# Shaping a Minibinder for a DUF7168 Protein

Our target is a DUF7168 domain-containing protein from Enterobacterales, or possibly one domain of it: MVPGEITSETCRNIPSNALSVPGWLNALVTVVCMTAGCRSYYGWYQNSDHKKRRSVTFYGLGERPAVAGYLFGVVSRQLKRDAEHYLHTACAHPLLKLSTIRRRMDEYRLYWVAGVWTVLESFEPETSEKVLLDRWLTQQQRNLTPAKVRQPEGCRNAKKVRQAAWTAGRQAEIYPAMDYRSEEHSLQEVSNG

Our starting binder has 63 residues: MTEEELERLEEAHEREYEAMLDFLSDIAEFISEYVPEETARKISANFFLAAEDFYNEALYELE

Predicted structure:
Amino acid sequence: MVPGEITSETCRNIPSNALSVPGWLNALVTVVCMTAGCRSYYGWYQNSDHKKRRSVTFYGLGERPAVAGYLFGVVSRQLKRDAEHYLHTACAHPLLKLSTIRRRMDEYRLYWVAGVWTVLESFEPETSEKVLLDRWLTQQQRNLTPAKVRQPEGCRNAKKVRQAAWTAGRQAEIYPAMDYRSEEHSLQEVSNG
Amino acid sequence: MTEEELERLEEAHEREYEAMLDFLSDIAEFISEYVPEETARKISANFFLAAEDFYNEALYELE
Repeated sequence: MVPGEITSETCRNIPSNALSVPGWLNALVTVVCMTAGCRSYYGWYQNSDHKKRRSVTFYGLGERPAVAGYLFGVVSRQLKRDAEHYLHTACAHPLLKLSTIRRRMDEYRLYWVAGVWTVLESFEPETSEKVLLDRWLTQQQRNLTPAKVRQPEGCRNAKKVRQAAWTAGRQAEIYPAMDYRSEEHSLQEVSNG
Repeated sequence: MTEEELERLEEAHEREYEAMLDFLSDIAEFISEYVPEETARKISANFFLAAEDFYNEALYELE
């Protein structure tokens, strides 16, 4: 039996338009894919001001891309809130170079995502589903190349930054996205039965 | 645009961003001598956020 239909969900206004995808953003997209049972690719689109902006497209079986898009939105907003809170309360100081702050915030965001990952359940597509995903991507006739990812450079006092980030990520308020995923699983169970 | 040209643009963009961060760092440090510490910390955070917005906003235009 061929599994259900492959769909896609394109998320616009993602957190960075940088030419190289920041490592923390790539990690976030990866965690969302692993959680929702999807794959993704980056793209560009022209906004209303005729400026090129980065997007991410999730693709997967049935409602999984919609779940992924929703989850990505939820965790992106929570990461932004937690990262800005950390910046204001623990990180920013007039005697610290902003480049040092950049390194600490990159480290914070990356390990925040790692913390979220520890509380999310992985949902890997089955082998037959992977074949369908590969076929679907080929049929899109897109000229895709591997996205260039900017790795964080590391920072001083990394252990303290990582601990704060990990703790906050594990406590992120992601239950609305988890509820959405649970509903997806229920629909999938009926389909498989 | 060639892959080599894109890499040069990425490096230039990173260098320009780091130079902006260095410049704003000097300004934040200077201001910190004239305002309370709490205000100076807020200024530092706001300078970083503004620089980050510049870095993350439309780096290129399609036209």

Let's begin with the site, where the binder lays down two helices. At one end, they meet the target's loop around H93 and P94. In the middle, binder F48 sits among target L87, I101 and M105, while nearby glutamates pair with target R102, R109 and R150. At the other end, the binder's tail reaches target L19 and W44.

Every structure here is computed, and each change in binding is a model's rating of the interface, not a measurement.

## Round 1: E7A, E14Q, L59I

We try E7A, E14Q and L59I together, and the modelled interaction gets weaker. The variant has no reliable placement, so we reason from the old contacts. Binder E7 forms a salt bridge with target K148, and E14 with target R102 and R150. Removing those charges may be the cost, though no mutation is tested alone. We keep the starting design.

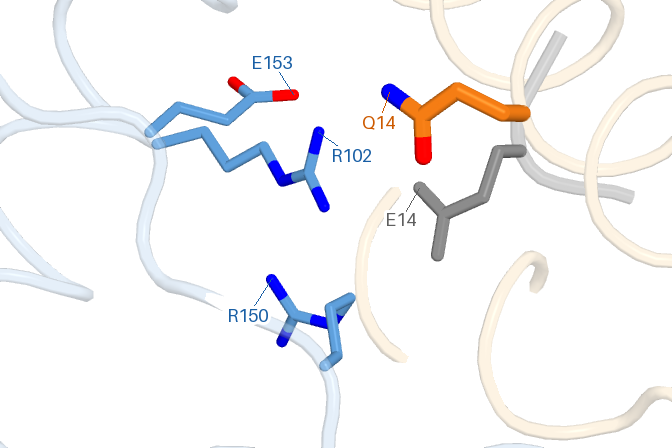
E14Q, with the old side chain in gray, the new in orange, and target R102, R150 and E153 in blue. Throughout, dashed lines are the polar contacts of just the one model drawn; the text counts only contacts that most of the models share.

## Round 2: L6Y

With L6Y, the modelled interaction gets much stronger. In the first helix, the leucine rests against target L19. Tyrosine keeps that contact and adds a hydrogen bond to the L19 backbone. The broad aromatic ring may matter as much as the new bond. This becomes the running best.

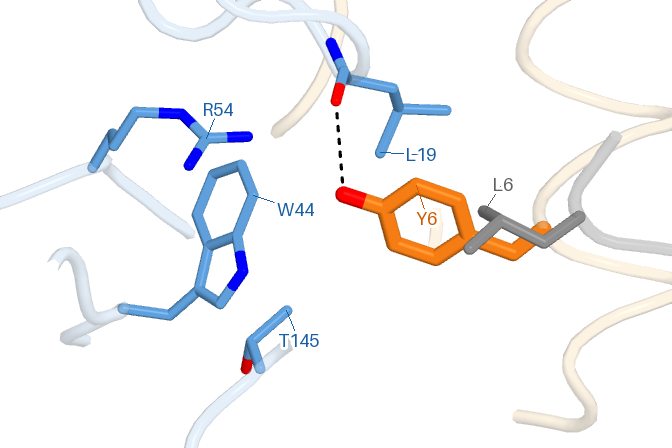
L6Y beside target L19, W44 and R54.

## Round 3: S44A

S44A is far inferior by the score. This serine, in the second helix, hydrogen-bonds to the backbone of target H93. Alanine has no hydroxyl and only grazes that loop, so we have probably lost an anchor. Serine stays.

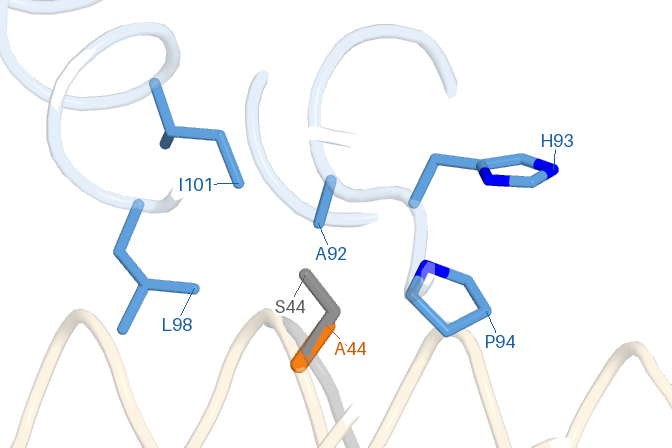
S44A near target A92, H93 and P94.

## Round 4: S25A, E37L

Pair S25A with E37L, and the modelled interaction becomes much weaker, with no trustworthy pose. Binder S25 lies against target K97 and hydrogen-bonds to the backbone of L98, whereas E37 just brushes target H93. The missing hydroxyl is the likelier cause, but we can't separate the two, and both are dropped.

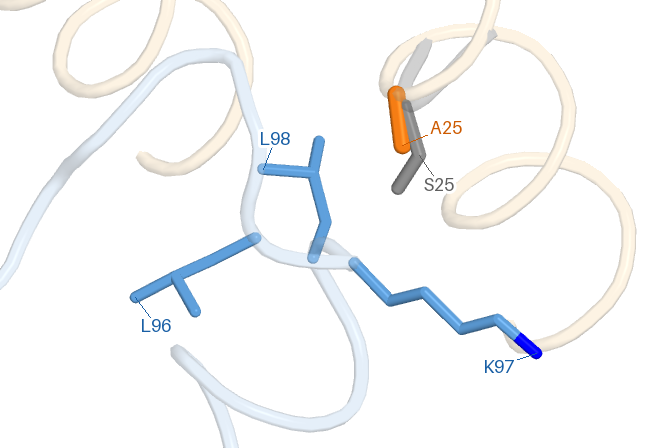
S25A alongside target L96, K97 and L98.

## Round 5: Y17F

Y17F strengthens the modelled interaction and joins the running best. Either ring lies against target R102, as aromatic rings often do with arginine. Since the contact is unchanged, it doesn't explain the gain.

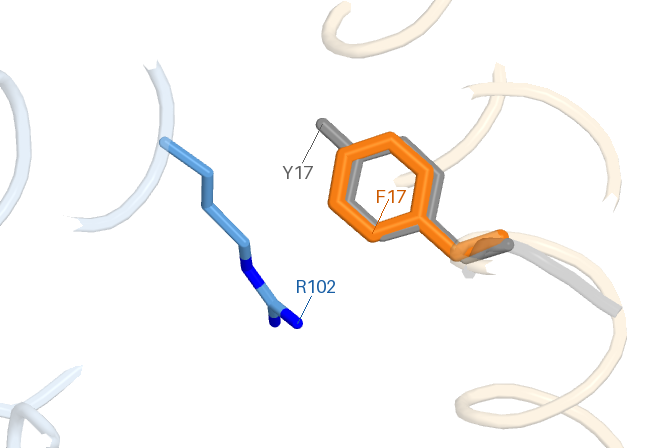
Y17F next to target R102.

## Round 6: H13R, D53E, Y60F

The combination of H13R, D53E and Y60F is far inferior by the score. Binder position 13 shifts from target A18 to L19, and position 53 has no lasting contact either way. In the tail, F60 keeps the tyrosine's contacts with target L19 and W44 and adds K52. Nothing here clearly accounts for so large a drop. The running best stands.

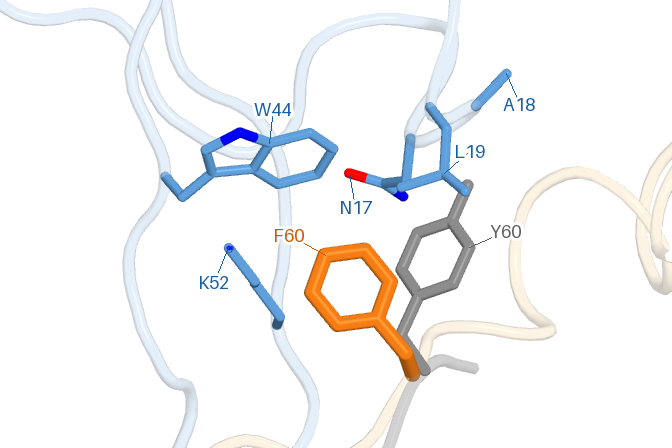
Y60F among target L19, W44 and K52.

## Round 7: E29M, L59D

Now E29M and L59D: the modelled interaction gets stronger. Methionine keeps the glutamate's contact with target L95, offering that leucine a nonpolar partner. In the tail, L59 skims target K51 and R53, while D59 settles against K51, bringing negative charge to a positive patch. Either could help, even as binder D26 loses its salt bridge to target K97. We carry both forward.

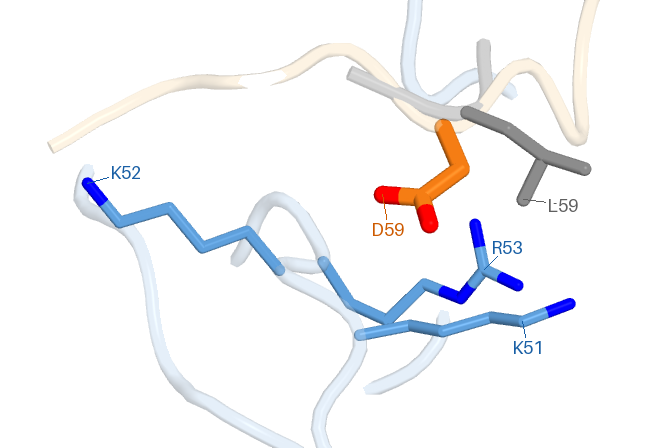
L59D with target K51, K52 and R53.

## Round 8: F48Q, L49K

F48Q with L49K leaves the modelled interaction far weaker, and the binder's position is uncertain. Think about what F48 touches: target L87, I101, R102 and M105, with binder L49 also covering L87. Polar replacements probably suit this largely hydrophobic patch poorly. We keep neither.

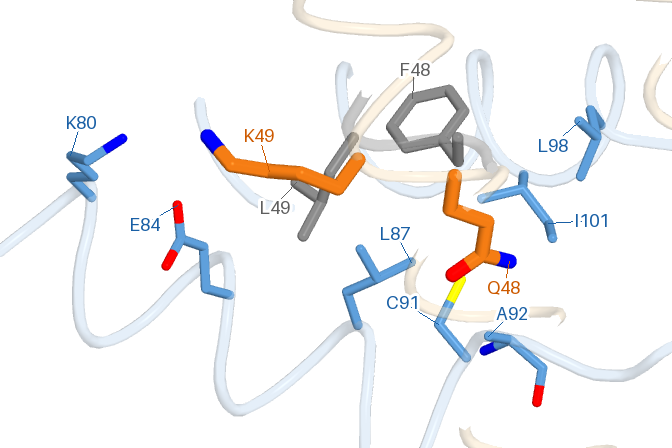
F48Q and L49K, overlaid on the earlier design's pose, near target E84, L87, L98 and I101.

## Round 9: F17G, F47I

By the score, F17G plus F47I is far inferior, and no dependable complex emerges. Glycine removes the ring lying on target R102 and tends to destabilize helices. Binder F47 hardly reaches target L98, though it might support the binder's own fold. Either change could be responsible, and both phenylalanines stay.

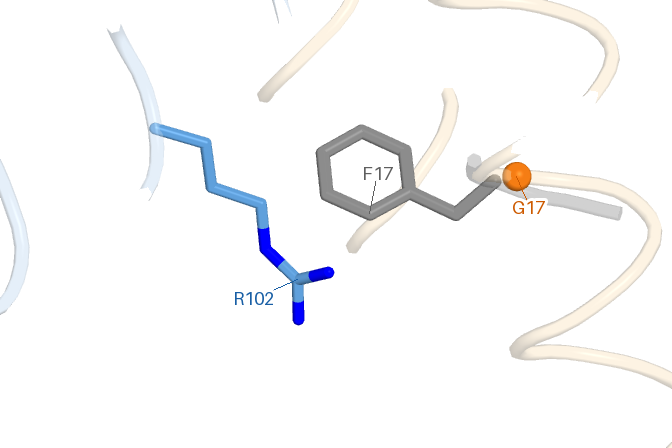
F17G opposite target R102.

## Round 10: E57N

E57N leaves the modelled interaction essentially unchanged. Binder position 57 loses its salt bridge to target R53 but keeps its backbone hydrogen bond there. Meanwhile, binder D59 picks up a salt bridge to the same arginine, which may compensate. The running best keeps E57.

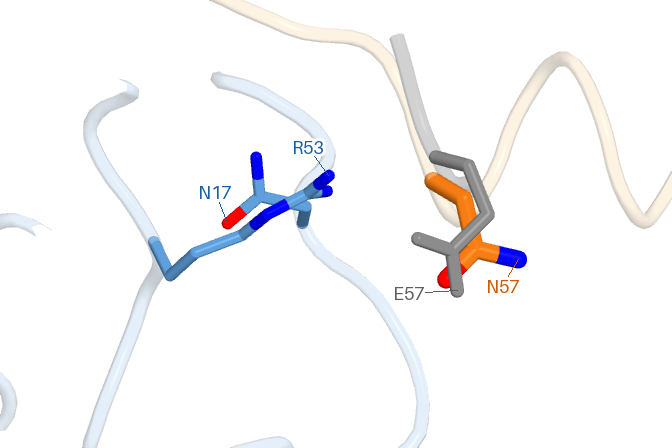
E57N near target N17 and R53.

## Round 11: Y60V

With Y60V, the modelled interaction weakens sharply. Tyrosine rests on target L19, while valine finds no consistent partner. In this sequence, the smaller side chain seems unable to hold that contact, and the mutation is set aside.

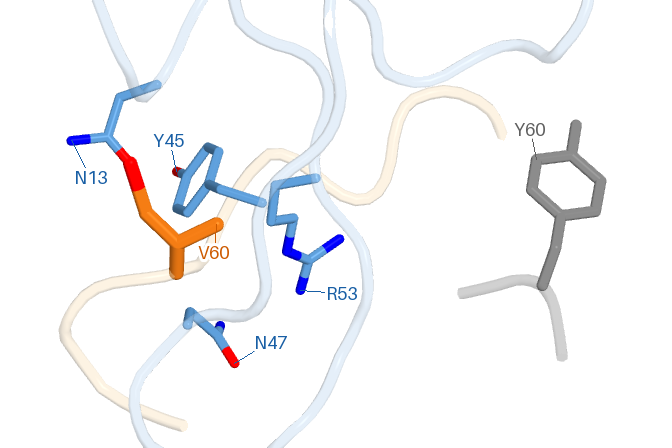
Y60V, with the old binder overlaid on the new pose, and target N13, Y45, N47 and R53.

## Round 12: Y6F, F17Y

Y6F and F17Y come out about level with the running best, which we keep. Binder F6 loses the hydrogen bond to target L19, yet still touches that residue and also reaches K148. Position 17 stays on target R102. This suggests that the hydroxyl at position 6 is dispensable, although the two mutations could be offsetting each other.

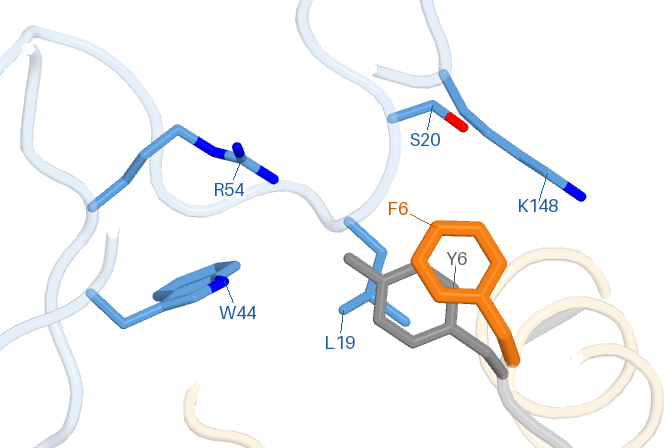
Y6F beside target L19, R54 and K148.

## Round 13: S44L

S44L makes the modelled interaction much weaker, so it goes no further. Leucine touches target H93, L98 and I101 but cannot make serine's hydrogen bond, and target P94 trades binder S32 for E37. Notice that alanine and leucine both fare badly here, which points to a need for the small hydroxyl side chain.

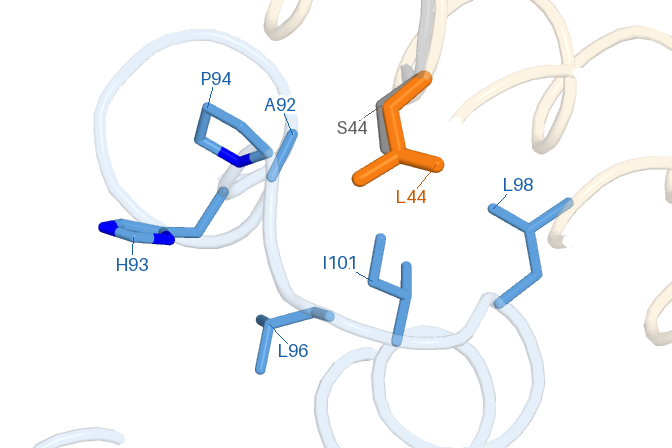
S44L among target H93, P94, L98 and I101.

## Round 14: A40I

A40I proves far inferior by the score. Both side chains touch target P94, but with isoleucine, that proline again trades binder S32 for E37, and binder S44 loses its bond to target H93. The extra bulk probably disturbs the fit against this loop. We retain alanine.

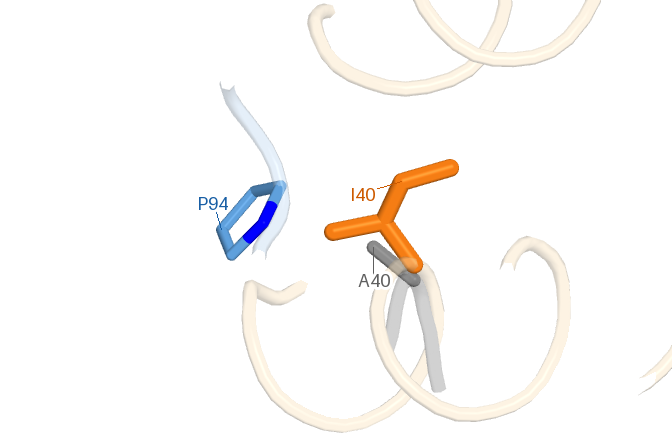
A40I against target P94.

## Round 15: H13Q, E57N, Y60V

Together, H13Q, E57N and Y60V are superior by the score, and all three enter the running best. Binder H13 has no stable contact, whereas Q13 lies against target L19 and hydrogen-bonds to its backbone. V60 now reaches target L19 and W44. N57 gives up the glutamate's bonds to target R53, and binder L62 leaves target K52.

Remember that E57N alone changes little, and Y60V alone costs a great deal. Glutamine may steady this end so that valine can fit, but we never see H13Q by itself.

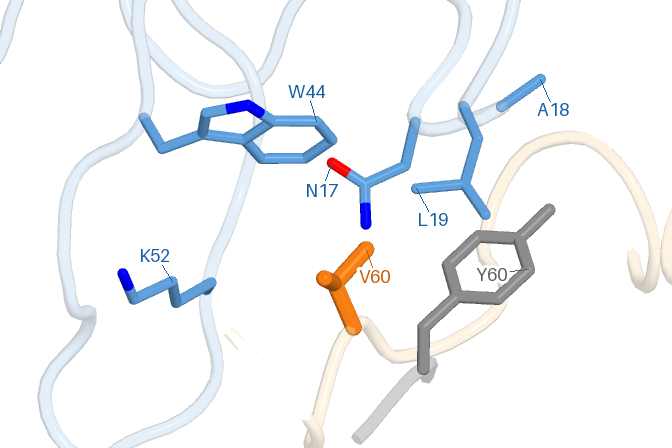
Y60V with target N17, L19, W44 and K52.

## Round 16: E18Y, A45V

After E18Y and A45V, the modelled interaction is about as strong as before. Tyrosine replaces a salt bridge to target R102 with hydrogen bonds to R102 and E153 and a contact with S99. Valine adds target A92 to L87 and H88, and binder Y55 gains a bond to target R150. However, binder S32 and A40 come off target P94, and E10 loses its packing against target S20. Gains and losses may cancel, and neither mutation is kept.

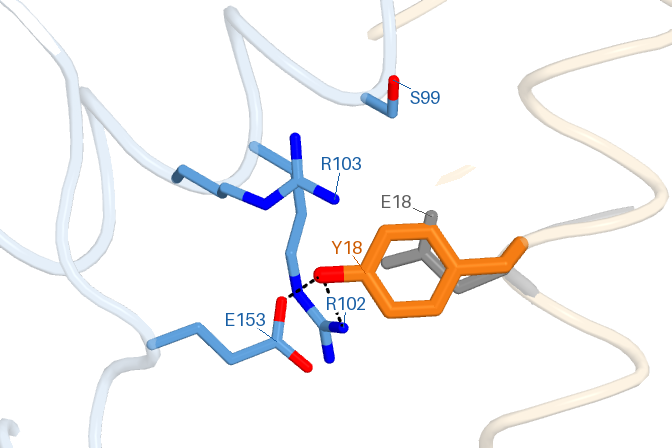
E18Y near target S99, R102 and E153.

## Round 17: F47M, E52W

F47M and E52W give a much weaker modelled interaction, without a convincing pose. Binder F47 makes only glancing contact with target L98, but E52 forms a salt bridge with target R109. Putting a bulky, neutral ring there is a plausible cause, though the methionine may contribute. Both are discarded.

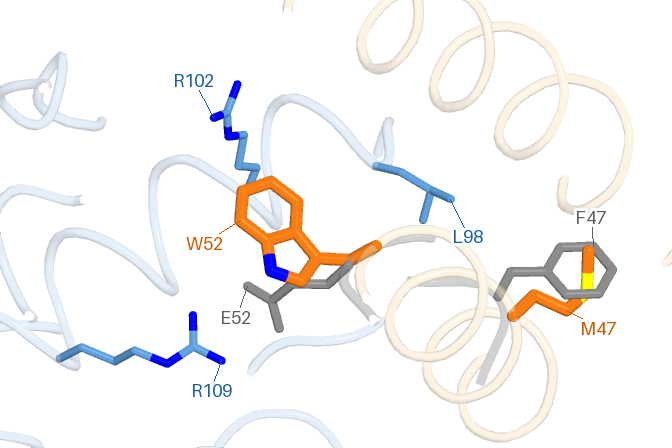
F47M and E52W, superimposed on the earlier design's pose, with target L98, R102 and R109.

## Round 18: V60I

V60I makes no real difference by the score. Both branched side chains sit against target L19 and W44, so the extra carbon apparently adds little. Valine stays.

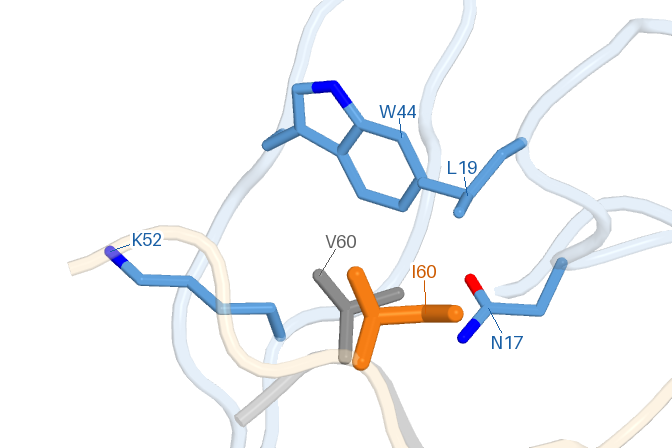
V60I beside target L19 and W44.

## The final design

The overall best comes from round 15 and carries L6Y, H13Q, Y17F, E29M, E57N, L59D and Y60V. Its interface is confidently predicted, and its modelled interaction is far stronger than the starting design's.

Here is its sequence: MTEEEYERLEEAQEREFEAMLDFLSDIAMFISEYVPEETARKISANFFLAAEDFYNNADVELE

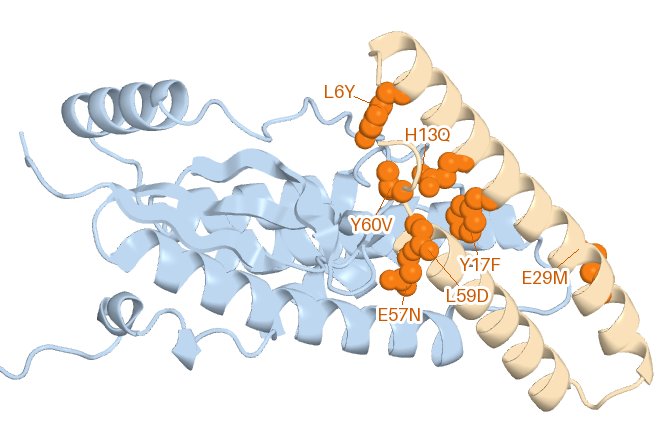
The final complex, with the target in pale blue, the binder in pale orange, and side chains that differ from the start as orange spheres.

So what does this target want? In the middle, the predictions favor hydrophobic side chains at binder positions 48 and 49, and an aromatic ring at 17 against target R102. Around them, they favor keeping the acids at 14 and 52, which pair with target arginines. Much of that evidence comes from combined mutations.

Along the target's stretch from H93 to L98, they favor small binder residues: alanine at 40, and serines that bond to the target backbone at 44 and probably 25. Methionine at 29 is at home on target L95.

Around target L19, the favored binder has an aromatic residue at 6 and glutamine at 13, with aspartate at 59 facing target K51 and R53. Valine or isoleucine serves at 60 in the company of Q13 and N57.

Finally, the predictions warn against adding bulk at 40 or 44, making the central patch polar, or shrinking Y60 to valine on its own.